# An antibody Fv against a cyanobacterial YopX domain protein

The target was a YopX domain-containing protein from Cyanobacteriota, possibly just one domain of it. The site comprised several beta strands and their neighbouring loops.

Target sequence: MKTRTTNNISGCWLGTYWQAGQPIRFEATLVQGGSVVDGRILDANYLGESSMRGELLGHRIFFIKRYLTTSPNPIRYSGTLTEDGNYMCGHWRIGSFDSGRWEAYRGYDALSEELSVLVTTHPLIRAASIEDDVLEI

Starting Fv: VH: QVQLVQSGAEVKKPGSSVKVSCKASGYTFTSYSIHWVRQAPGQGLEWMGEIFAFTGITDYNQRFKGRVTITADESTSTAYMELSSLRSEDTAVYYCARYSSINGEKTVIWGQGTLVTVSS VL: DIVMTQTPLSLSVTPGQPASISCRSSQSLSDFDGDLNRHWYLQKPGQSPQLLIYEASNRASGVPDRFSGSGSGTDFTLKISRVEAEDVGVYYCMQDLYGPFTFGQGTKLEIK

The two are predicted to dock like this:
Amino acid sequence: MKTRTTNNISGCWLGTYWQAGQPIRFEATLVQGGSVVDGRILDANYLGESSMRGELLGHRIFFIKRYLTTSPNPIRYSGTLTEDGNYMCGHWRIGSFDSGRWEAYRGYDALSEELSVLVTTHPLIRAASIEDDVLEI
Amino acid sequence: QVQLVQSGAEVKKPGSSVKVSCKASGYTFTSYSIHWVRQAPGQGLEWMGEIFAFTGITDYNQRFKGRVTITADESTSTAYMELSSLRSEDTAVYYCARYSSINGEKTVIWGQGTLVTVSS
Amino acid sequence: DIVMTQTPLSLSVTPGQPASISCRSSQSLSDFDGDLNRHWYLQKPGQSPQLLIYEASNRASGVPDRFSGSGSGTDFTLKISRVEAEDVGVYYCMQDLYGPFTFGQGTKLEIK
């Protein structure tokens, strides 16, 4: 029996994964049909673009990420979606040696709803810190 | 220097539980996973599962389904493996191991092992 | 589960002679562009296991160049060009492509 999913993770996601303590930002474009999730992920480093395919079962997400050109091994992602459907986090691994954490926030699905909040609550005063790029993660 | 120090040997009765600790030092505990591997006397190595300490997310060998629980305490940099409903065939040395990859170089640091003896 | 089958299970070698240990997996471990999910471990008497060869052919730090690994698909081999007394112990192959990760049953190496 399929778990009823009221959550749909289709859309744009902005995230970070950590490898040996080093953060790497990424964007993902996901499409969900039933429990199945498919998509593309673009890293902000030399590893570049990857495909992903997996499942969302309740609030648990599992997927395999594969870089299109740069790395041969599948990367296994697992994680948990929050109740509001706007945040995921978990861990990734490649075999036994490589692992780290990851997280992602909805980008485009929340952008139009968040524009009025951002204008009123987070004016450009946060831009005084060059390294404060919270909205890009 | 990276080090994993495990709790001491234990003697247990069938049906009870054991919890083995693995204290990590010399690295950022939350940056790497801890794996658990056991070895029955005179036998080979058997992978039990892993935990990524930052999130508490685990992956288990389904052979141990429902009997193994792996946890981590970030504040003490310690991982734990608890095996319940012990049987005589669970007599083994239990190892924790930290796996890492840095710039493609792979390393494994092993704890010293913890003998768990299950006898009536 | 992937079954890893080692041959031989026991090996007795005169110092200075070569040794070879084979490992066969029940499925191909070459699912993608490489053979990166096969490794060799050595457990010396009374010690914890240690990584010996990773990703088929790469020696771990501190491992002498008399150890070499090769193979693809279902078959891989560990070779020792000249066995020394310090090489005694049990050798395990291991795969980490499919969960659960699995080890071979071990090959005990002894000196004649």
């Amino acid at each position: 029996m399929k778990t009823r999913t009221t959550n749909n993770i289709s859309g744009c996601w902005l995230g970070t994964y950590w490898q040996a303590g080093q953060p790497i930002r990424f964007e993902a474009t996901l499409v969900q049909g039933g429990s199945v999730v498919d998509g593309r992920i673009l890293d902000a480093n030399y590893l570049g673009e990857s495909s992903m395919r997996g499942e969302l079962l309740g609030h648990r997400i599992f997927f395999i990420k594969r870089y299109l050109t740069t790395s041969p091994n599948p990367i296994r992602y697992s994680g948990t979606l929050t109740e509001d459907g706007n945040y995921m986090c978990g861990h990734w691994r490649i075999g036994s040696f490589d692992s780290g954490r990851w997280e992602a926030y909805r980008g485009y699905d929340a952008l139009s709803e968040e524009l009025s909040v951002l204008v009123t609550t987070h004016p450009l005063i946060r831009a005084a810190s060059i390294e404060d790029d919270v909205l890009e993660i | 220097q990276v080090q994993l120090v495990q709790s001491g040997a234990e003697v247990k009765k069938p049906g009870s539980s054991v919890k083995v600790s693995c204290k990590a030092s010399g690295y950022t505990f939350t940056s790497y996973s801890i794996h658990w591997v056991r070895q029955a006397p005179g036998q080979g190595l058997e992978w039990m599962g892993e935990i990524f300490a930052f999130t508490g997310i685990t992956d288990y060998n389904q052979r141990f389904k429902g009997r193994v629980t792996i946890t981590a305490d970030e504040s003490t940099s310690t991982a734990y493996m608890e095996l319940s409903s012990l049987r005589s065939e669970d007599t083994a040395v239990y190892y924790c191991a930290r796996y890492s990859s840095i710039n493609g170089e792979k390393t494994v640091i092993w704890g010293q092992g913890t003998l768990v003896t299950v006898s009536s | 589960d992937i079954v890893m089958t080692q041959t031989p299970l026991s090996l007795s070698v005169t110092p200075g002679q070569p040794a070879s240990i084979s490992c066969r997996s029940s499925q191909s471990l070459s699912d993608f562009d490489g053979d990166l999910n096969r490794h060799w471990y050595l457990q010396k008497p009374g010690q914890s296991p240690q990584l010996l060869i990773y990703e088929a052919s790469n020696r771990a730090s501190g491992v002498p160049d008399r150890f070499s690994g090769s193979g693809s698909g279902t078959d891989f081999t560990l070779k020792i060009s000249r066995v020394e007394a310090e090489d005694v112990g049990v050798y395990y192959c291991m795969q980490d492509l499919y969960g659960p990760f699995t080890f071979g049953q071990g090959t005990k190496l002894e000196i004649k």

All structures, and every judgement of whether a change strengthened, weakened or preserved binding, were computed rather than measured. Binder residues carry H: or L: for the heavy or light chain, target residues have no prefix, and numbering is sequential along each chain. Each step was built on and compared with the reference, the best design up to then.

## Around the Gly95–Phe97 loop and adjoining strands

All told, the H:F54L+L:F101M variant was predicted to bind far more weakly. H:Phe54 had rested against Arg101, and L:Phe101 against Arg93, Gly95 and Ser96. Flexible aliphatic chains may have replaced those flat rings poorly, but the variant could not be placed reliably.

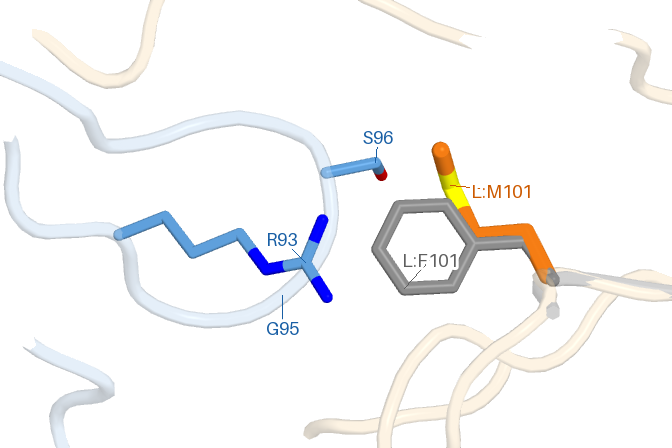
L:F101M laid onto the earlier pose, with the old side chain gray, the new one orange, and target Arg93, Gly95 and Ser96 blue. Only one of the repeated predictions is pictured each time, with dashes for its possible hydrogen bonds; the text follows the consensus of the predictions, so the two can differ.

With H:Y99L+H:I102P, the modelled association seemed to deteriorate. H:Tyr99 had lain against Ser96 and Phe97, while H:Ile102 had no persistent contact. Either ring loss or a proline constraining CDR-H3 could have mattered; no dependable pose emerged to distinguish them.

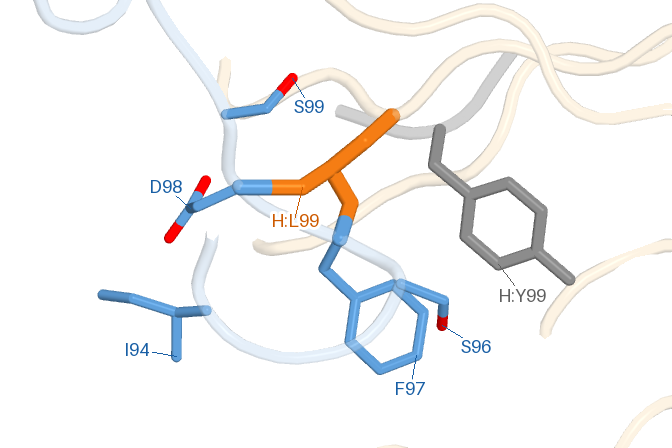
H:Y99L with target Ile94, Ser96, Phe97, Asp98 and Ser99.

H:L-chain pairing aside, L:H39F+L:Y54L sent predicted binding far down against the reference. L:His39 had pressed on Phe97, which framework L:Tyr54 grazed. The pair may have distorted the seat for that ring, though the new geometry was uncertain.

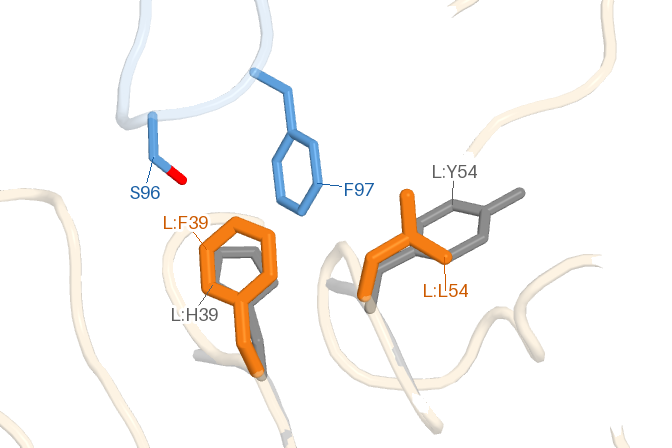
L:H39F+L:Y54L laid onto the earlier pose, with target Ser96 and Phe97.

It seemed from the prediction that H:F54K+H:I57T bound far less strongly than the reference. H:Ile57 had covered Gly90 and His91, and H:Phe54 had met Arg101. A lysine beside that arginine could be repelled, but without a trustworthy pose this remained conjecture.

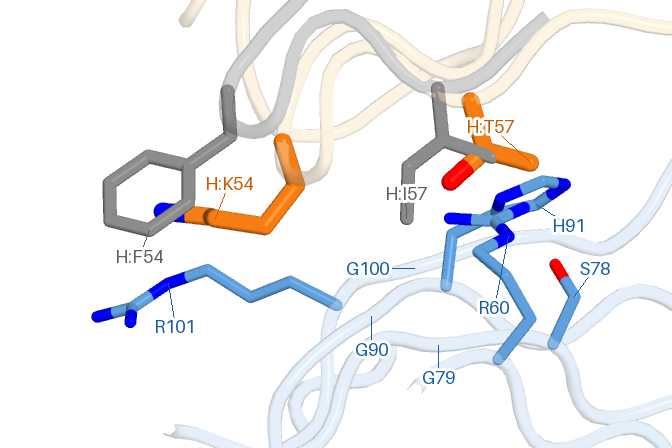
H:F54K+H:I57T laid onto the earlier pose, near target Gly90, His91 and Arg101.

Overall, H:Y99S+L:F32R was computed to bind about the same, and was not kept. H:Ser99 still met Phe97 and hydrogen-bonded to the Ser96 backbone. L:Arg32 put a like charge near Arg66, where phenylalanine had covered Arg66, Pro72 and Pro74. The pose shifted, and H:Ser101 and H:Lys106 lost their bonds to Asp98. These contacts did not readily explain a tie.

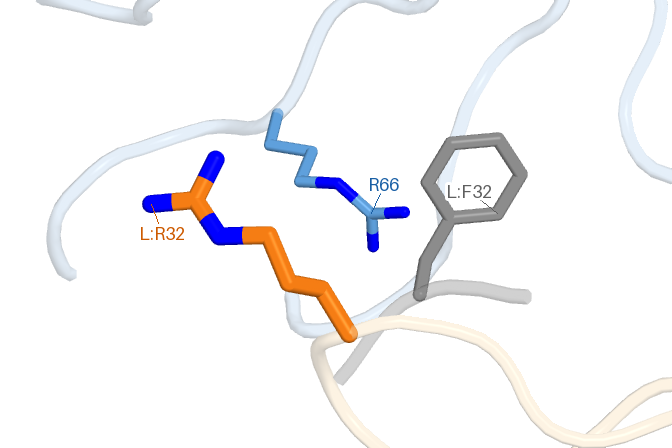
L:F32R beside target Arg66, with the old binder laid onto the new pose.

With H:S31R+H:S100F, the predicted association deteriorated sharply. H:Ser31 had made no lasting contact, and H:Ser100 only brushed Phe97. The larger side chains may have lacked room, but no reliable pose was available to check.

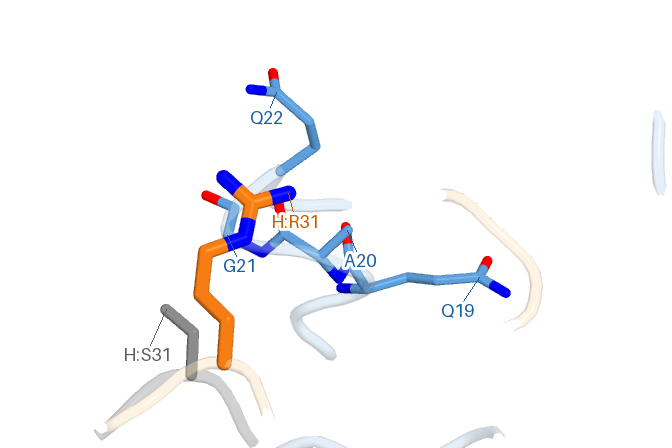
H:S31R laid onto the earlier pose, with target Gln19 through Gln22.

H:T55L+L:N37H put computed binding far below the reference. H:Thr55 had sat against Gly90, while L:Asn37 skimmed Asn73 and Gly95. The variant's placement was unresolved, leaving the cause open.

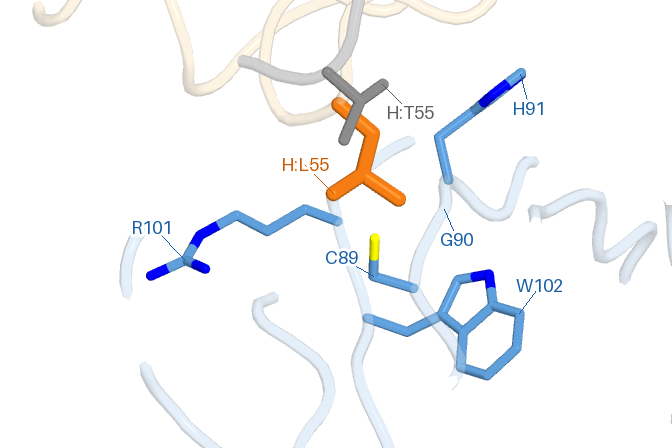
H:T55L laid onto the earlier pose, near target Gly90, His91 and Arg101.

## CDR-H2 and the strands bearing His91 and Arg101

It seemed that H:I57T+H:Y99F bound more strongly in the model, and it became the reference. H:Phe99 kept the contacts with Ser96 and Phe97, so the tyrosine hydroxyl looked dispensable. H:Thr57 exchanged packing on Gly90 and His91 for glancing contact with Arg60 and Ser78. Neither clearly explained the gain, but tolerance of threonine here cast suspicion on H:F54K in the earlier pairing.

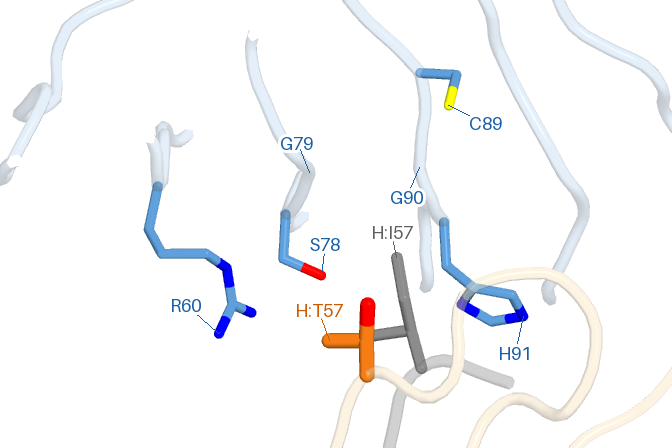
H:I57T near target Arg60, Ser78, Gly90 and His91.

All told, H:F54G+L:D31E was predicted to bind far more strongly, and both changes were carried forward. H:Gly54 gave up the contact with Arg101, and L:Glu31 lost the aspartate's faint touch on Arg66 and Pro74. The gains lay elsewhere: H:Glu50 packed against and hydrogen-bonded to His91, and H:Thr57 reached Gly79. Glycine may have let CDR-H2 settle against the strands, although neither change was tested alone.

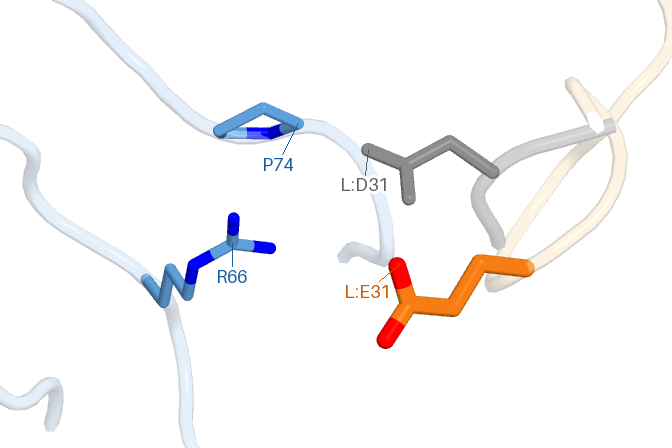
L:D31E with target Arg66 and Pro74.

With H:F52V+L:F101Y, the modelled association seemed to worsen greatly. H:Phe52 had spanned His91, Ser99, Gly100 and Arg101; the smaller valine reached only His91. L:Tyr101 kept Ser96 and hydrogen-bonded to the Gly95 backbone, but left Arg93. The bond from H:Glu50 to His91 also went, and new hydrogen bonds elsewhere apparently did not compensate.

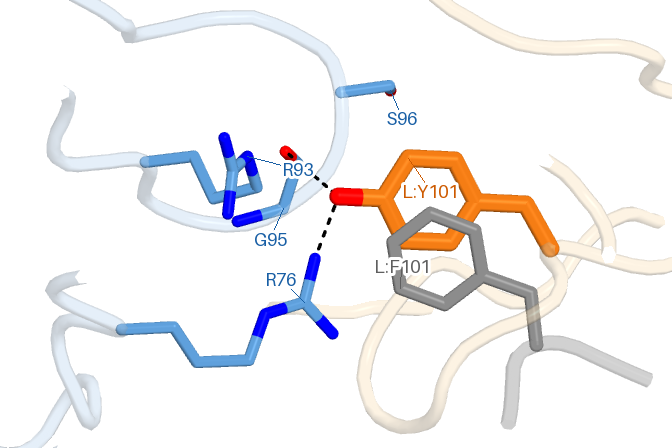
L:F101Y with target Arg76, Arg93, Gly95 and Ser96.

H:F52Q+H:K106Y took predicted binding far down from the reference. H:Gln52 merely grazed Ser99. H:Tyr106 retained Phe97 and bonded to Asn73, but forfeited the salt bridge to Asp98, and the pose moved. Both replacements of H:Phe52 shrank its footprint, suggesting that a broad ring suited the surface around Gly100.

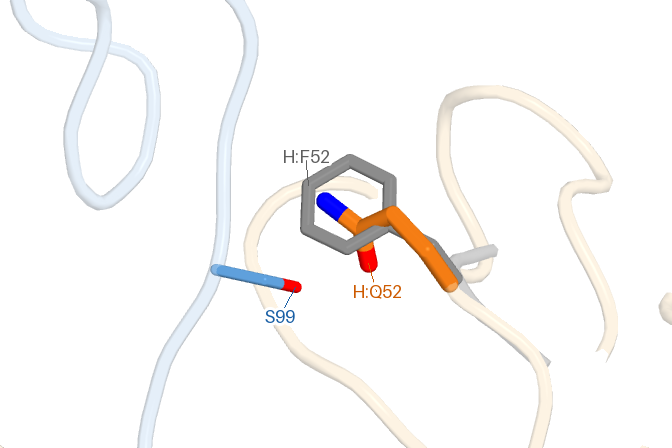
H:F52Q beside target Ser99, with the old binder laid onto the new pose.

## CDR-L1 and the Pro72–Pro74 loop

It seemed from the calculation that H:S100G+L:N37D bound less strongly than the reference. H:Gly100 brushed Phe97 as serine had, while L:Asp37 lost the light contacts with Asn73 and Gly95. H:Thr57 also lost a hydrogen bond to the His91 backbone. An unpartnered charge or a looser CDR-H3 could have been responsible.

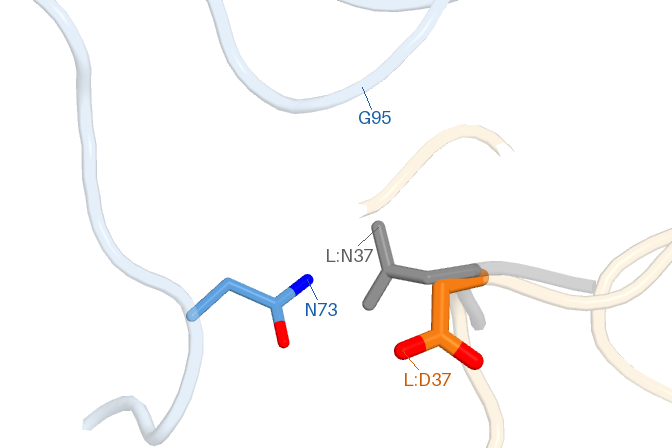
L:N37D with target Asn73 and Gly95.

On balance, H:F99V+L:F32W was expected to bind more weakly. H:Val99 still met Ser96 and Phe97, while L:Trp32 kept Arg66 and traded Pro72 for Ile64 and Pro74. The binder shifted, parting H:Glu50 from His91 and H:Thr55 from Gly90. Those CDR-H2 losses perhaps outweighed the indole's added reach.

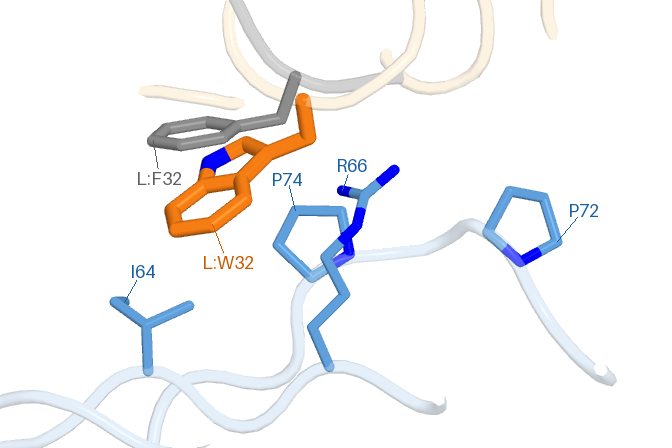
L:F32W with target Ile64, Arg66, Pro72 and Pro74, the old binder laid onto the new pose.

With L:N37Y, the predicted association improved, and this variant became the reference. Where asparagine had scarcely reached the target, tyrosine hydrogen-bonded to Asn73 and lay against Ile94 and Gly95. Elsewhere, H:Asp59 gained contact with Arg76, and the H:Thr58 backbone lost its bond to Ser78. The gain belonged to this single change, plausibly because a long ring with a polar tip could bridge both target loops.

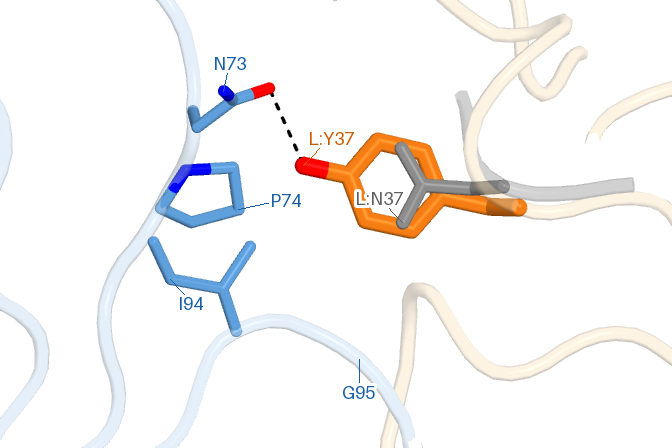
L:N37Y with target Asn73, Pro74, Ile94 and Gly95.

L:F32Y left computed binding about level with the reference, so phenylalanine stayed. Tyrosine kept Pro72 but lost Arg66 and Pro74, and H:Asp59 no longer packed against Arg76. The hydroxyl apparently offered no net benefit.

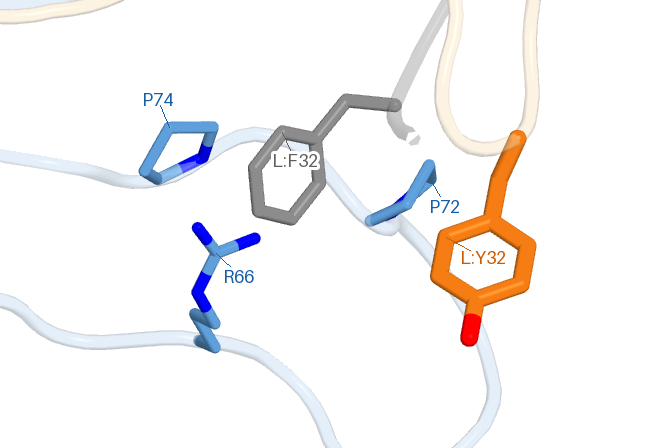
L:F32Y with target Arg66, Pro72 and Pro74.

## From Gly90 to Ser96, opposite CDR-H2 and CDR-L3

It seemed that H:T55L+L:F101L bound far less strongly than the reference in the model. H:Leu55 preserved contact with Gly90 and Arg101, but L:Leu101 left Gly95 and only skimmed Arg93 and Ser96. H:Asp59 lost its salt bridge to Arg76, and L:Tyr54 its packing on Phe97. The contacts pointed toward the missing ring, although H:T55L had also accompanied an earlier large drop.

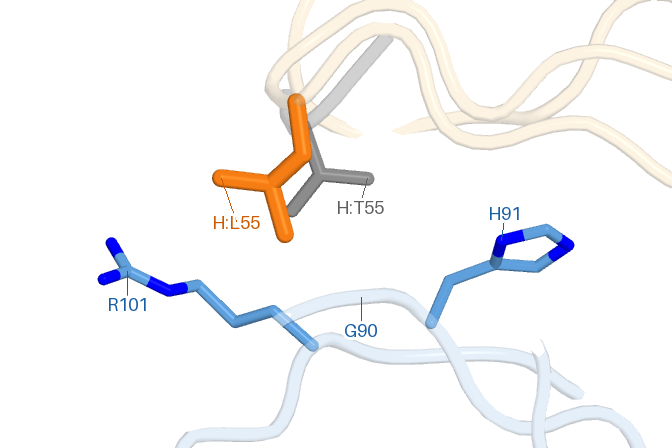
H:T55L with target Gly90, His91 and Arg101.

All told, L:M94L+L:D96M was predicted to bind more weakly. L:Asp96 had hydrogen-bonded to both the backbone and side chain of Ser96; methionine kept only packing there and lost Gly95. L:Leu94 gave up a marginal Ser96 contact, and the pose shifted, separating H:Glu50 from His91. Losing the carboxylate was the likelier cause, though it was not isolated.

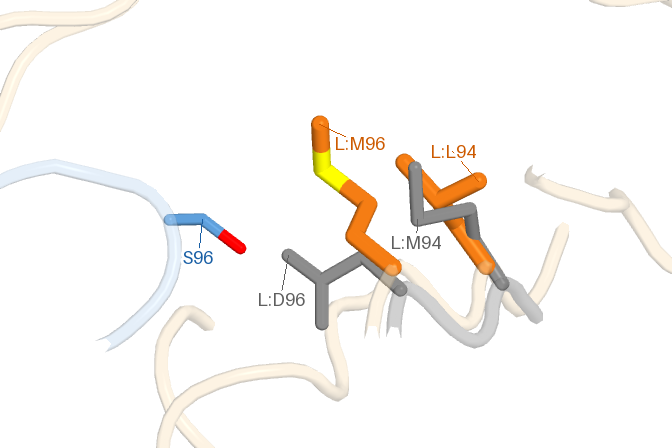
L:M94L+L:D96M beside target Ser96, with the old binder laid onto the new pose.

## The whole interface

The best design in the series carried H:F54G+H:I57T+H:Y99F+L:D31E+L:N37Y. Its predicted binding ranked far above that of the start, and its interface was modelled with confidence.

Final Fv: VH: QVQLVQSGAEVKKPGSSVKVSCKASGYTFTSYSIHWVRQAPGQGLEWMGEIFAGTGTTDYNQRFKGRVTITADESTSTAYMELSSLRSEDTAVYYCARFSSINGEKTVIWGQGTLVTVSS VL: DIVMTQTPLSLSVTPGQPASISCRSSQSLSEFDGDLYRHWYLQKPGQSPQLLIYEASNRASGVPDRFSGSGSGTDFTLKISRVEAEDVGVYYCMQDLYGPFTFGQGTKLEIK

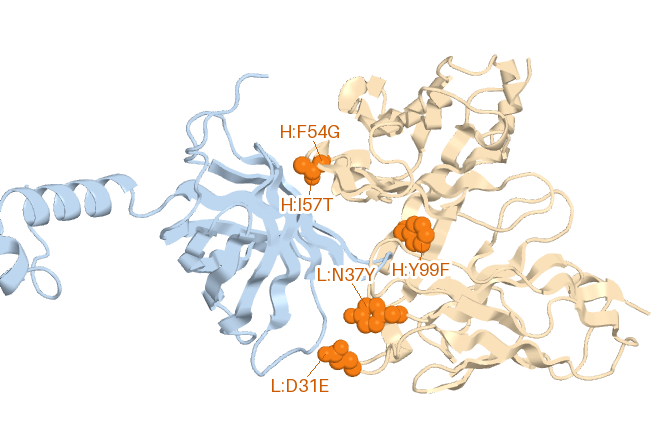
The final complex, with the target pale blue, the binder pale orange, and side chains that differ from the start as orange spheres.

The predictions favored a binder that enclosed the Gly95–Phe97 loop. Phe97 sat among the rings and aliphatic surfaces of H:Phe99, H:Val108, L:His39, L:Leu51 and L:Tyr54. Beside it, the preferred arrangement had a hydrogen-bond acceptor at L:Asp96 for Ser96, a plain aromatic ring at L:Phe101, and a positive charge at H:Lys106 for Asp98. L:Tyr37, linking Asn73 to Ile94 and Gly95, had the most direct support.

Along the strands, they favored a broad ring at H:Phe52, small residues at H:Gly54, H:Thr55 and H:Thr57, and carboxylates at H:Glu50 and H:Asp59 facing His91, Arg93 and Arg76. They argued against replacing H:Phe52 or L:Phe101, removing the polar grip on Ser96, or adding bulk at H:Thr55 or H:Ser100. Those cautions all came from paired changes, so each position's share remained an inference.